# Fitting a nanobody to endoribonuclease YbeY

This site on YbeY, an endoribonuclease from Alphaproteobacteria, mixes hydrophobic side chains with charges and amides across helices, strands and loops. A binder must cover the greasy patches while compensating polar groups for the water they lose. All structures and effects on binding here are computed rather than measured, and rest on a model's assessment of the interface.

Target sequence: MIKYSFTCKSNQWPPRLKKIDMLLKKIIKFKDDLHFKKNIDYDCNLILTNDKLIKKMNLQFRKINKSTDVLTFVSNVNINMKKPRKICDIFLSAETILKDSKINEINFYDHLTHIIVHSFLHINGFVHKKINDFVQMKKEEIKVLKKLSISNPYLL

Starting nanobody: EVQVVESGGGLVQPGGSLRLSCAASGFTFDIGANAMAWYRQAPGNQHERVAIIVSDDLTIYRDSVKGRFTISRDNAKNTGYLQMNSLKSEDTAVYYCATFVPIDPDSPRLYEYWGQGTQVTVSS

Co-folded model of the target and the binder:
Amino acid sequence: MIKYSFTCKSNQWPPRLKKIDMLLKKIIKFKDDLHFKKNIDYDCNLILTNDKLIKKMNLQFRKINKSTDVLTFVSNVNINMKKPRKICDIFLSAETILKDSKINEINFYDHLTHIIVHSFLHINGFVHKKINDFVQMKKEEIKVLKKLSISNPYLL
Amino acid sequence: EVQVVESGGGLVQPGGSLRLSCAASGFTFDIGANAMAWYRQAPGNQHERVAIIVSDDLTIYRDSVKGRFTISRDNAKNTGYLQMNSLKSEDTAVYYCATFVPIDPDSPRLYEYWGQGTQVTVSS
Repeated sequence: MIKYSFTCKSNQWPPRLKKIDMLLKKIIKFKDDLHFKKNIDYDCNLILTNDKLIKKMNLQFRKINKSTDVLTFVSNVNINMKKPRKICDIFLSAETILKDSKINEINFYDHLTHIIVHSFLHINGFVHKKINDFVQMKKEEIKVLKKLSISNPYLL
Repeated sequence: EVQVVESGGGLVQPGGSLRLSCAASGFTFDIGANAMAWYRQAPGNQHERVAIIVSDDLTIYRDSVKGRFTISRDNAKNTGYLQMNSLKSEDTAVYYCATFVPIDPDSPRLYEYWGQGTQVTVSS
């Protein structure tokens, strides 16, 4: 089971929530392509924030004094019940995502979809440490985005 | 190795208050460089997150505890806190502290640490 919720920390997000909810429902239809496991319950919290807050996080956790589009946390619930559970927090910056979508001439919601797909693949163990891993992760992203009718974001 | 230990649970009447502590230990561990969260589990229920502190400016609360609970930390003491006021019977649970950092896109390793839990019972 995959559940999600929204927490708004910036004024730019509330007008967009209905569209983002529709977009998440579409993404989650491809849960098998995103490598979500049926034996794990996922609670995905989207924390919809701004450059000011995410820059502080990026400095604190990654030692980079710059904003970023996304930071993703995963907590494995260590008290074993009937079914393993993961709690995921996905922090998104409205300003960075909007700026990057304009620079790359990509629709804001298509760009946001790509970021969410990228975070879900990371949650499910994909990395890009080695060149082969990087190529494989990009291939998985492109495959899912194509099913969502989104052009390959790496062609430019 | 890094350890986190909860304390401060107990029995309290409805409307009462408790302060939970999450003491972190480990020579190189800095609670201020981690996100910290409080979770709770009532008998027969799934774990639910009560609050998370990501930075001093960024705290998020479960709706059912907003205005009653306050998450904080004292980095000099390497300790996090959950101040619980106006307690209700629905707050009865085992409370757990956890610390974690964002996913490293270059490594699948997760750096998360969980305590053993402390019981909070709200009963008349």

Numbering runs sequentially along each chain, not by an antibody scheme. Every mutation is in the binder, and each variant is compared with the parent sequence, the best design so far.

## G32L

The prediction is that G32L leaves binding essentially unchanged. This CDR1 position hydrogen-bonds to target Q60 through its backbone, which leucine does just as glycine does. The added side chain finds no partner, and glycine stays.

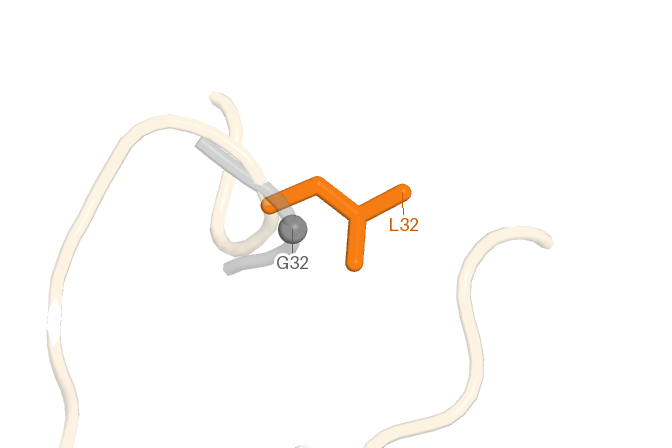
G32L, with the old side chain gray and the new one orange; target residues, blue in close-ups, are too distant to be drawn here. Here and below, any dashes link polar atoms that lie close in one sampled model; a bond that most other predictions lack is treated as absent in the text.

## V54F

For the V54F variant, predicted affinity rises. In CDR2, valine rests against target M57, F61 and F91. Phenylalanine trades F61 for F73 and D89, keeping the other two and a backbone hydrogen bond to target Q60. The larger ring plausibly fills this mostly hydrophobic patch better, and binder framework residues Y39 and H47 also gain contacts. V54F joins the parent sequence.

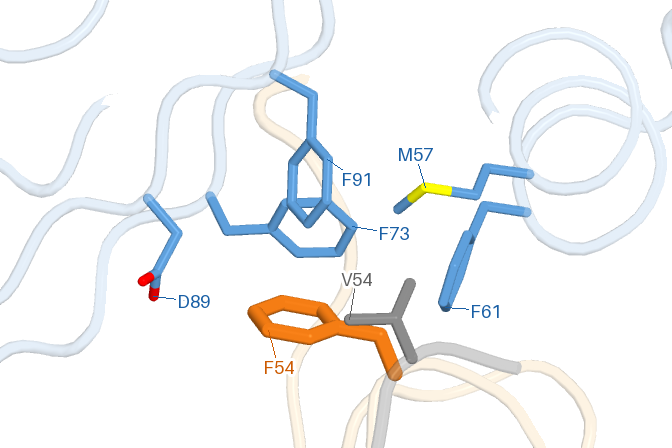
V54F with target M57, F61, F73, D89 and F91.

## D106E

With D106E, the binder is expected to grip about as tightly as its parent. Both acids lie against target K129 from CDR3, but only aspartate forms a salt bridge, which therefore seems to contribute little. The mutation is not kept.

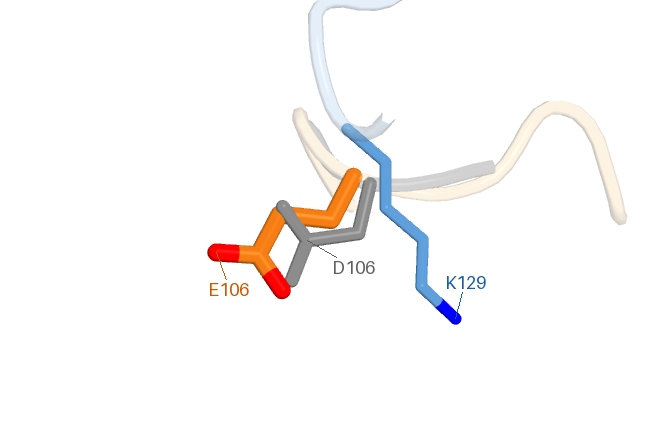
D106E with target K129.

## I52L

As a result of I52L, modelled affinity decreases. Either isomer at this CDR2 position only grazes target D89, so direct contacts do not explain the loss. Elsewhere, binder Y39, H47 and I60 lose contacts while Q41 and E112 gain some, suggesting an indirect effect of the altered branching. Isoleucine stays.

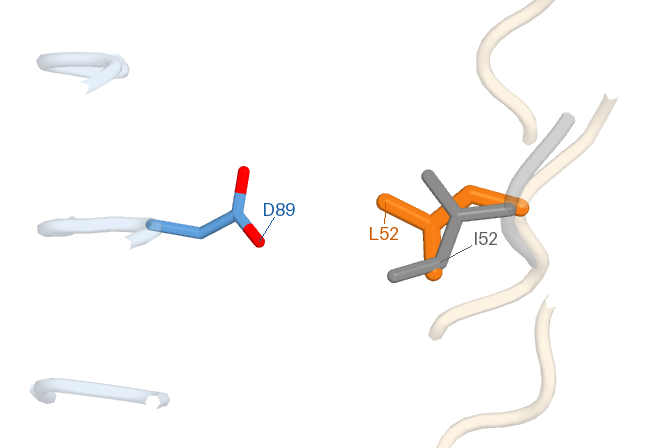
I52L with target D89.

## S55T

S55T is predicted to make little difference to binding. Serine in CDR2 brushes target Q60, and threonine also brushes M57, apparently burying little of its extra methyl group. Binder Y39 and I60 each lose a contact at no evident cost. The parent sequence stands.

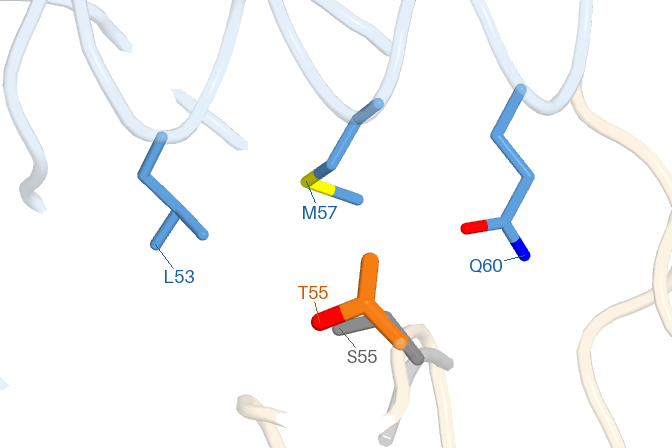
S55T with target L53, M57 and Q60.

## I103P

For the I103P variant, computed affinity rises. Isoleucine in CDR3 sits against target T72, V74, H122 and I123, with backbone hydrogen bonds to R62 and T72. Proline makes no lasting target contact, and the binder shifts its pose.

Binder H47 now meets target N80, binder I60 reaches target T7, and the backbone of binder T59 bonds to target K9, while binder G32 and A35 lose contacts. In this pose, binder P108 covers target T72, V74 and H122. Proline restricts the backbone and lacks an amide hydrogen, so it may favor a loop shape that seats the whole binder better. I103P is carried forward with V54F.

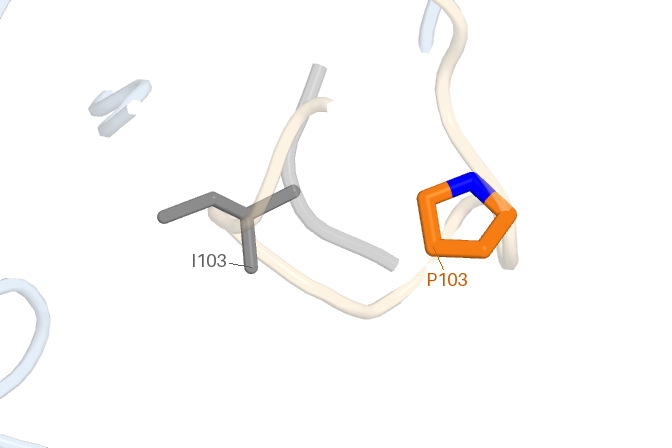
I103P, with the old binder laid onto the new pose and no target residue near enough to draw.

## L110F

Once L110F is made, the binder is expected to hold the target more loosely. Both residues touch target F73 and pair backbones with V74, and phenylalanine also reaches target F61. The ring may crowd this part of CDR3, since an added contact need not be a favorable one. Leucine stays.

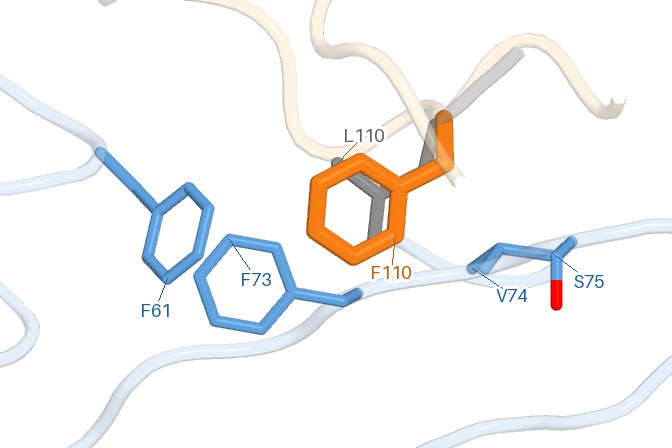
L110F with target F61, F73, V74 and S75.

## F29S

After F29S, predicted affinity holds. Neither residue at this CDR1 position engages the target consistently, which probably explains why so large a chemical change is tolerated. It is not adopted.

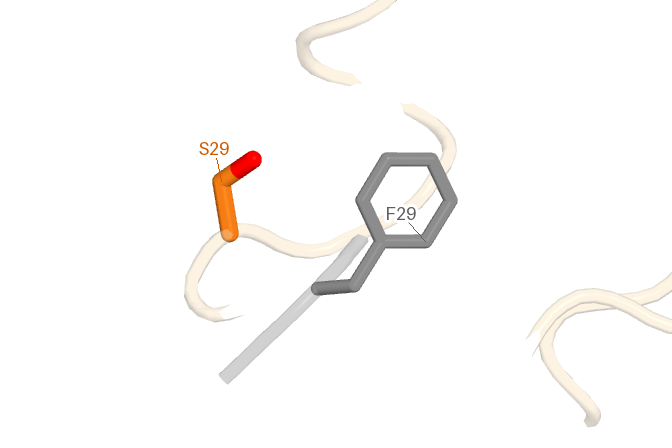
F29S, with no target residue near enough to draw.

## P102F

The prediction is that P102F weakens binding. Proline in CDR3 leans on target F61, while phenylalanine touches both F61 and F73. Extra bulk or the loss of proline's backbone restraint may outweigh that gain. Proline is retained.

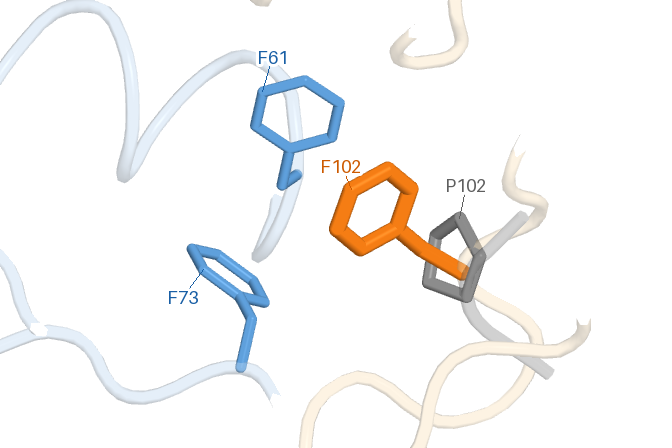
P102F with target F61 and F73.

## E112N

For the E112N variant, modelled affinity falls sharply. Glutamate in CDR3 lies against target N76 and N78, hydrogen-bonding to both and to the N76 backbone. Asparagine, shorter and neutral, keeps no stable contact, presumably because it cannot span the gap. The pose shifts, and binder H47, T59 and I60 lose the contacts gained with I103P. Glutamate stays.

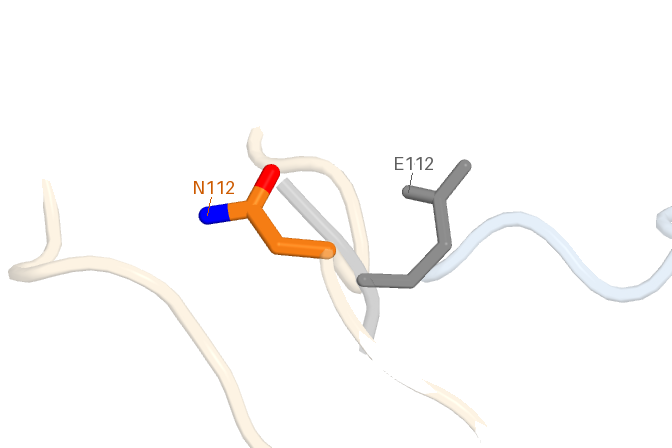
E112N, with the old binder laid onto the new pose and no target residue near enough to draw.

## L58V

With L58V, the expected grip is far looser than the parent's. Leucine in CDR2 nestles among target K9, M57 and F91, whereas valine exchanges K9 for L53. Binder I60, S107 and E112 also lose interactions, despite gains at R49 and F54. Valine is still hydrophobic, so leucine's reach and shape seem to matter. L58V is dropped.

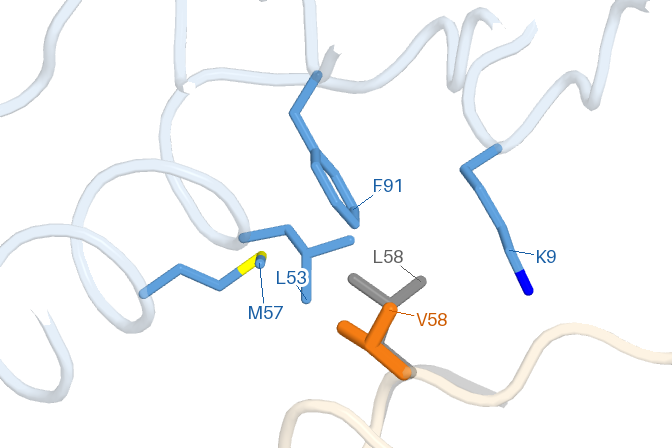
L58V with target K9, L53, M57 and F91.

## L58Q

As a result of L58Q, predicted affinity decreases greatly. No reliable pose emerges, so there are no new contacts to compare. A polar amide probably suits target M57 and F91 poorly. Taken with L58V, this suggests a need for both the shape and the hydrophobicity of leucine, which stays.

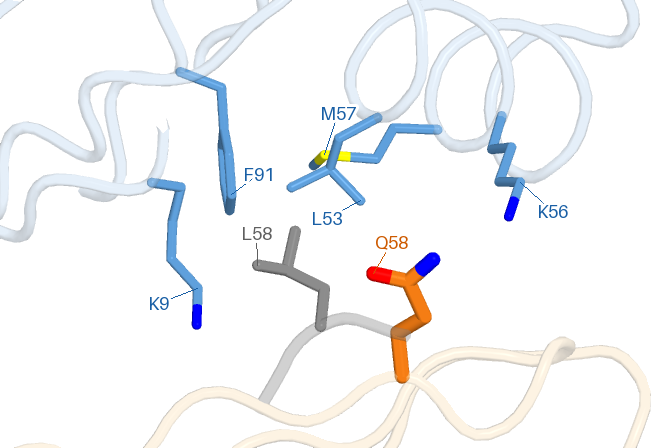
L58Q with target K9, L53, K56, M57 and F91.

## P105G

P105G is predicted to leave binding much as it is. Proline in CDR3 rests on target R62 and bonds to it through the backbone, while glycine only skims it. A new contact between binder A35 and target F61 may compensate. The parent sequence is unchanged.

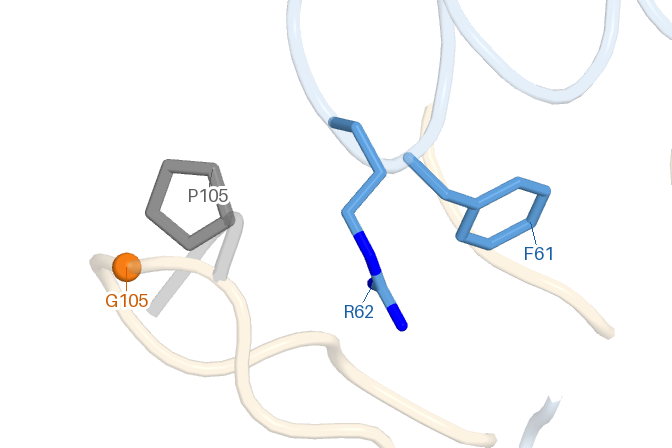
P105G with target F61 and R62.

## I31T

For the I31T variant, computed affinity stays level. Neither CDR1 residue has a persistent target partner. Nearby, binder D30 gains a salt bridge to target K63 and binder G32 regains its backbone bond to target Q60, without evident benefit. I31T is not kept.

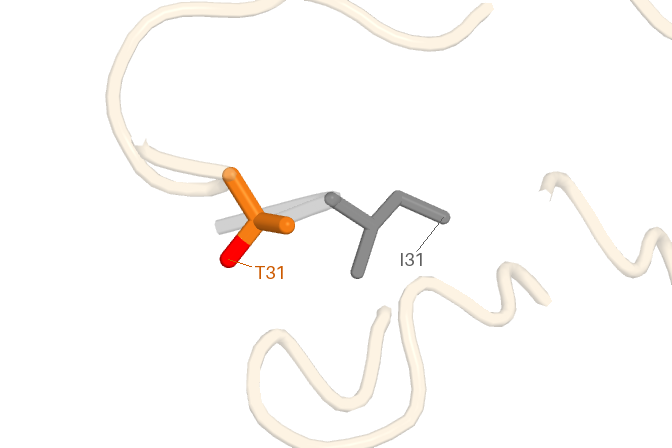
I31T, with no target residue near enough to draw.

## S107L

Once S107L is made, the binder is predicted to grip much more loosely. Serine's backbone bonds to target R62, whereas leucine loses that bond and meets target V127. Binder H47 and I60 lose contacts too, as does E112, which gives up a hydrogen bond to target N76. The larger side chain may displace CDR3. Serine stays.

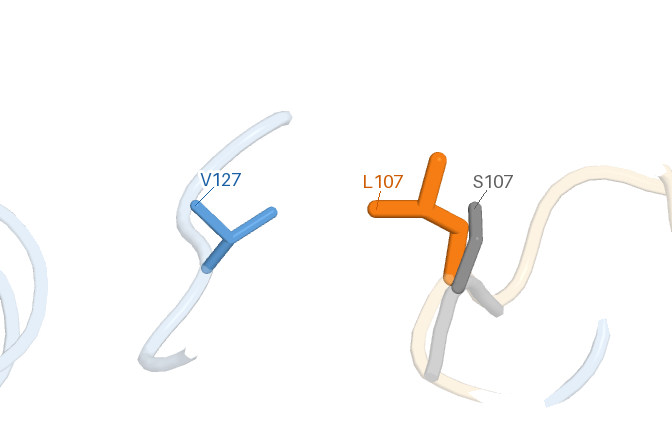
S107L with target V127.

## R109Y

With R109Y, modelled affinity decreases. Arginine in CDR3 only grazes target V74, S75 and N76. Tyrosine settles against target V74 and hydrogen-bonds to K86 and the I123 backbone. Binder A35, Y39 and R49 gain contacts as well, but I60, E112 and W114 lose some, so the local fit may cost more valuable interactions. Arginine is retained.

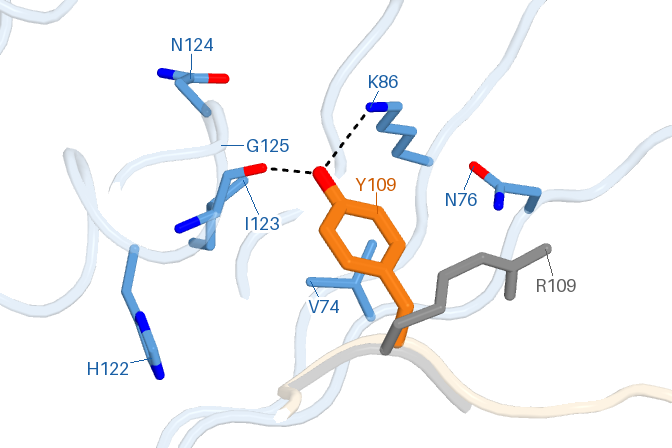
R109Y with target V74, N76, K86, H122, I123, N124 and G125.

## P105E

The prediction is that P105E leaves binding about the same. Glutamate gives up proline's contacts with target R62 and just brushes K129. Binder D106 gains a salt bridge to target R62, and binder A35 meets target F61. As with glycine, other residues appear to compensate. Proline stays.

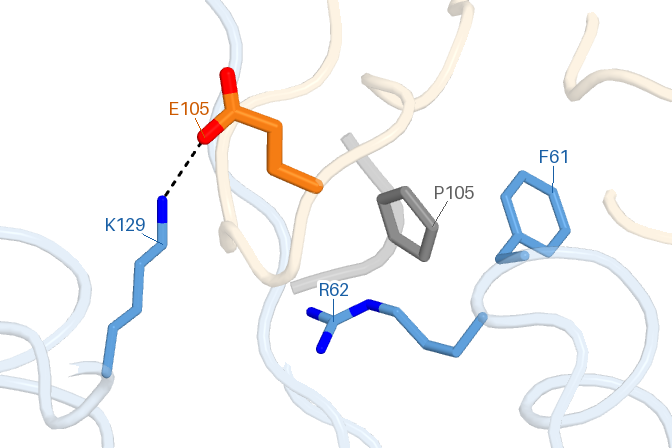
P105E with target F61, R62 and K129.

## The final design: V54F/I103P

The best design overall carries V54F/I103P and is predicted to bind better than the starting nanobody, with a confidently modelled interface.

Final sequence: EVQVVESGGGLVQPGGSLRLSCAASGFTFDIGANAMAWYRQAPGNQHERVAIIFSDDLTIYRDSVKGRFTISRDNAKNTGYLQMNSLKSEDTAVYYCATFVPPDPDSPRLYEYWGQGTQVTVSS

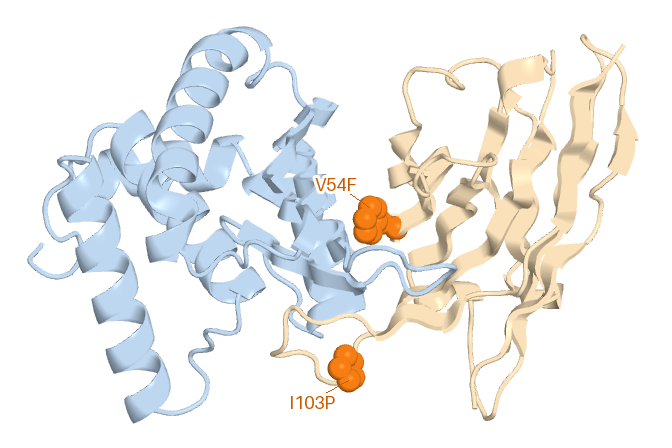
The final complex, with the target pale blue, the binder pale orange and the side chains changed by V54F/I103P as orange spheres.

## What this target wants from a binder

The predictions favor well-fitted hydrophobic side chains over target M57 and F91, namely phenylalanine at binder position 54 and leucine at 58. In CDR3 they favor glutamate at 112 to reach target N76 and N78, a small serine at 107, and prolines at 102 and 103, probably for loop shape.

Binder P108 and L110 pair backbones with target V74. In the framework, binder H47 and W114 cover target V77 and I79, and binder R49 forms a salt bridge with target D89, although no variant tests these three positions.

The predictions argue against shortening binder L58 or making it polar, replacing E112 with a shorter amide, exchanging I52 or S107 for leucine, and placing aromatic rings at 102, 109 or 110. Binder positions 29, 31, 32, 55, 105 and 106 tolerate the mutations tried but gain nothing clear. At this site, how the whole binder sits appears to matter more than an extra contact at any one residue.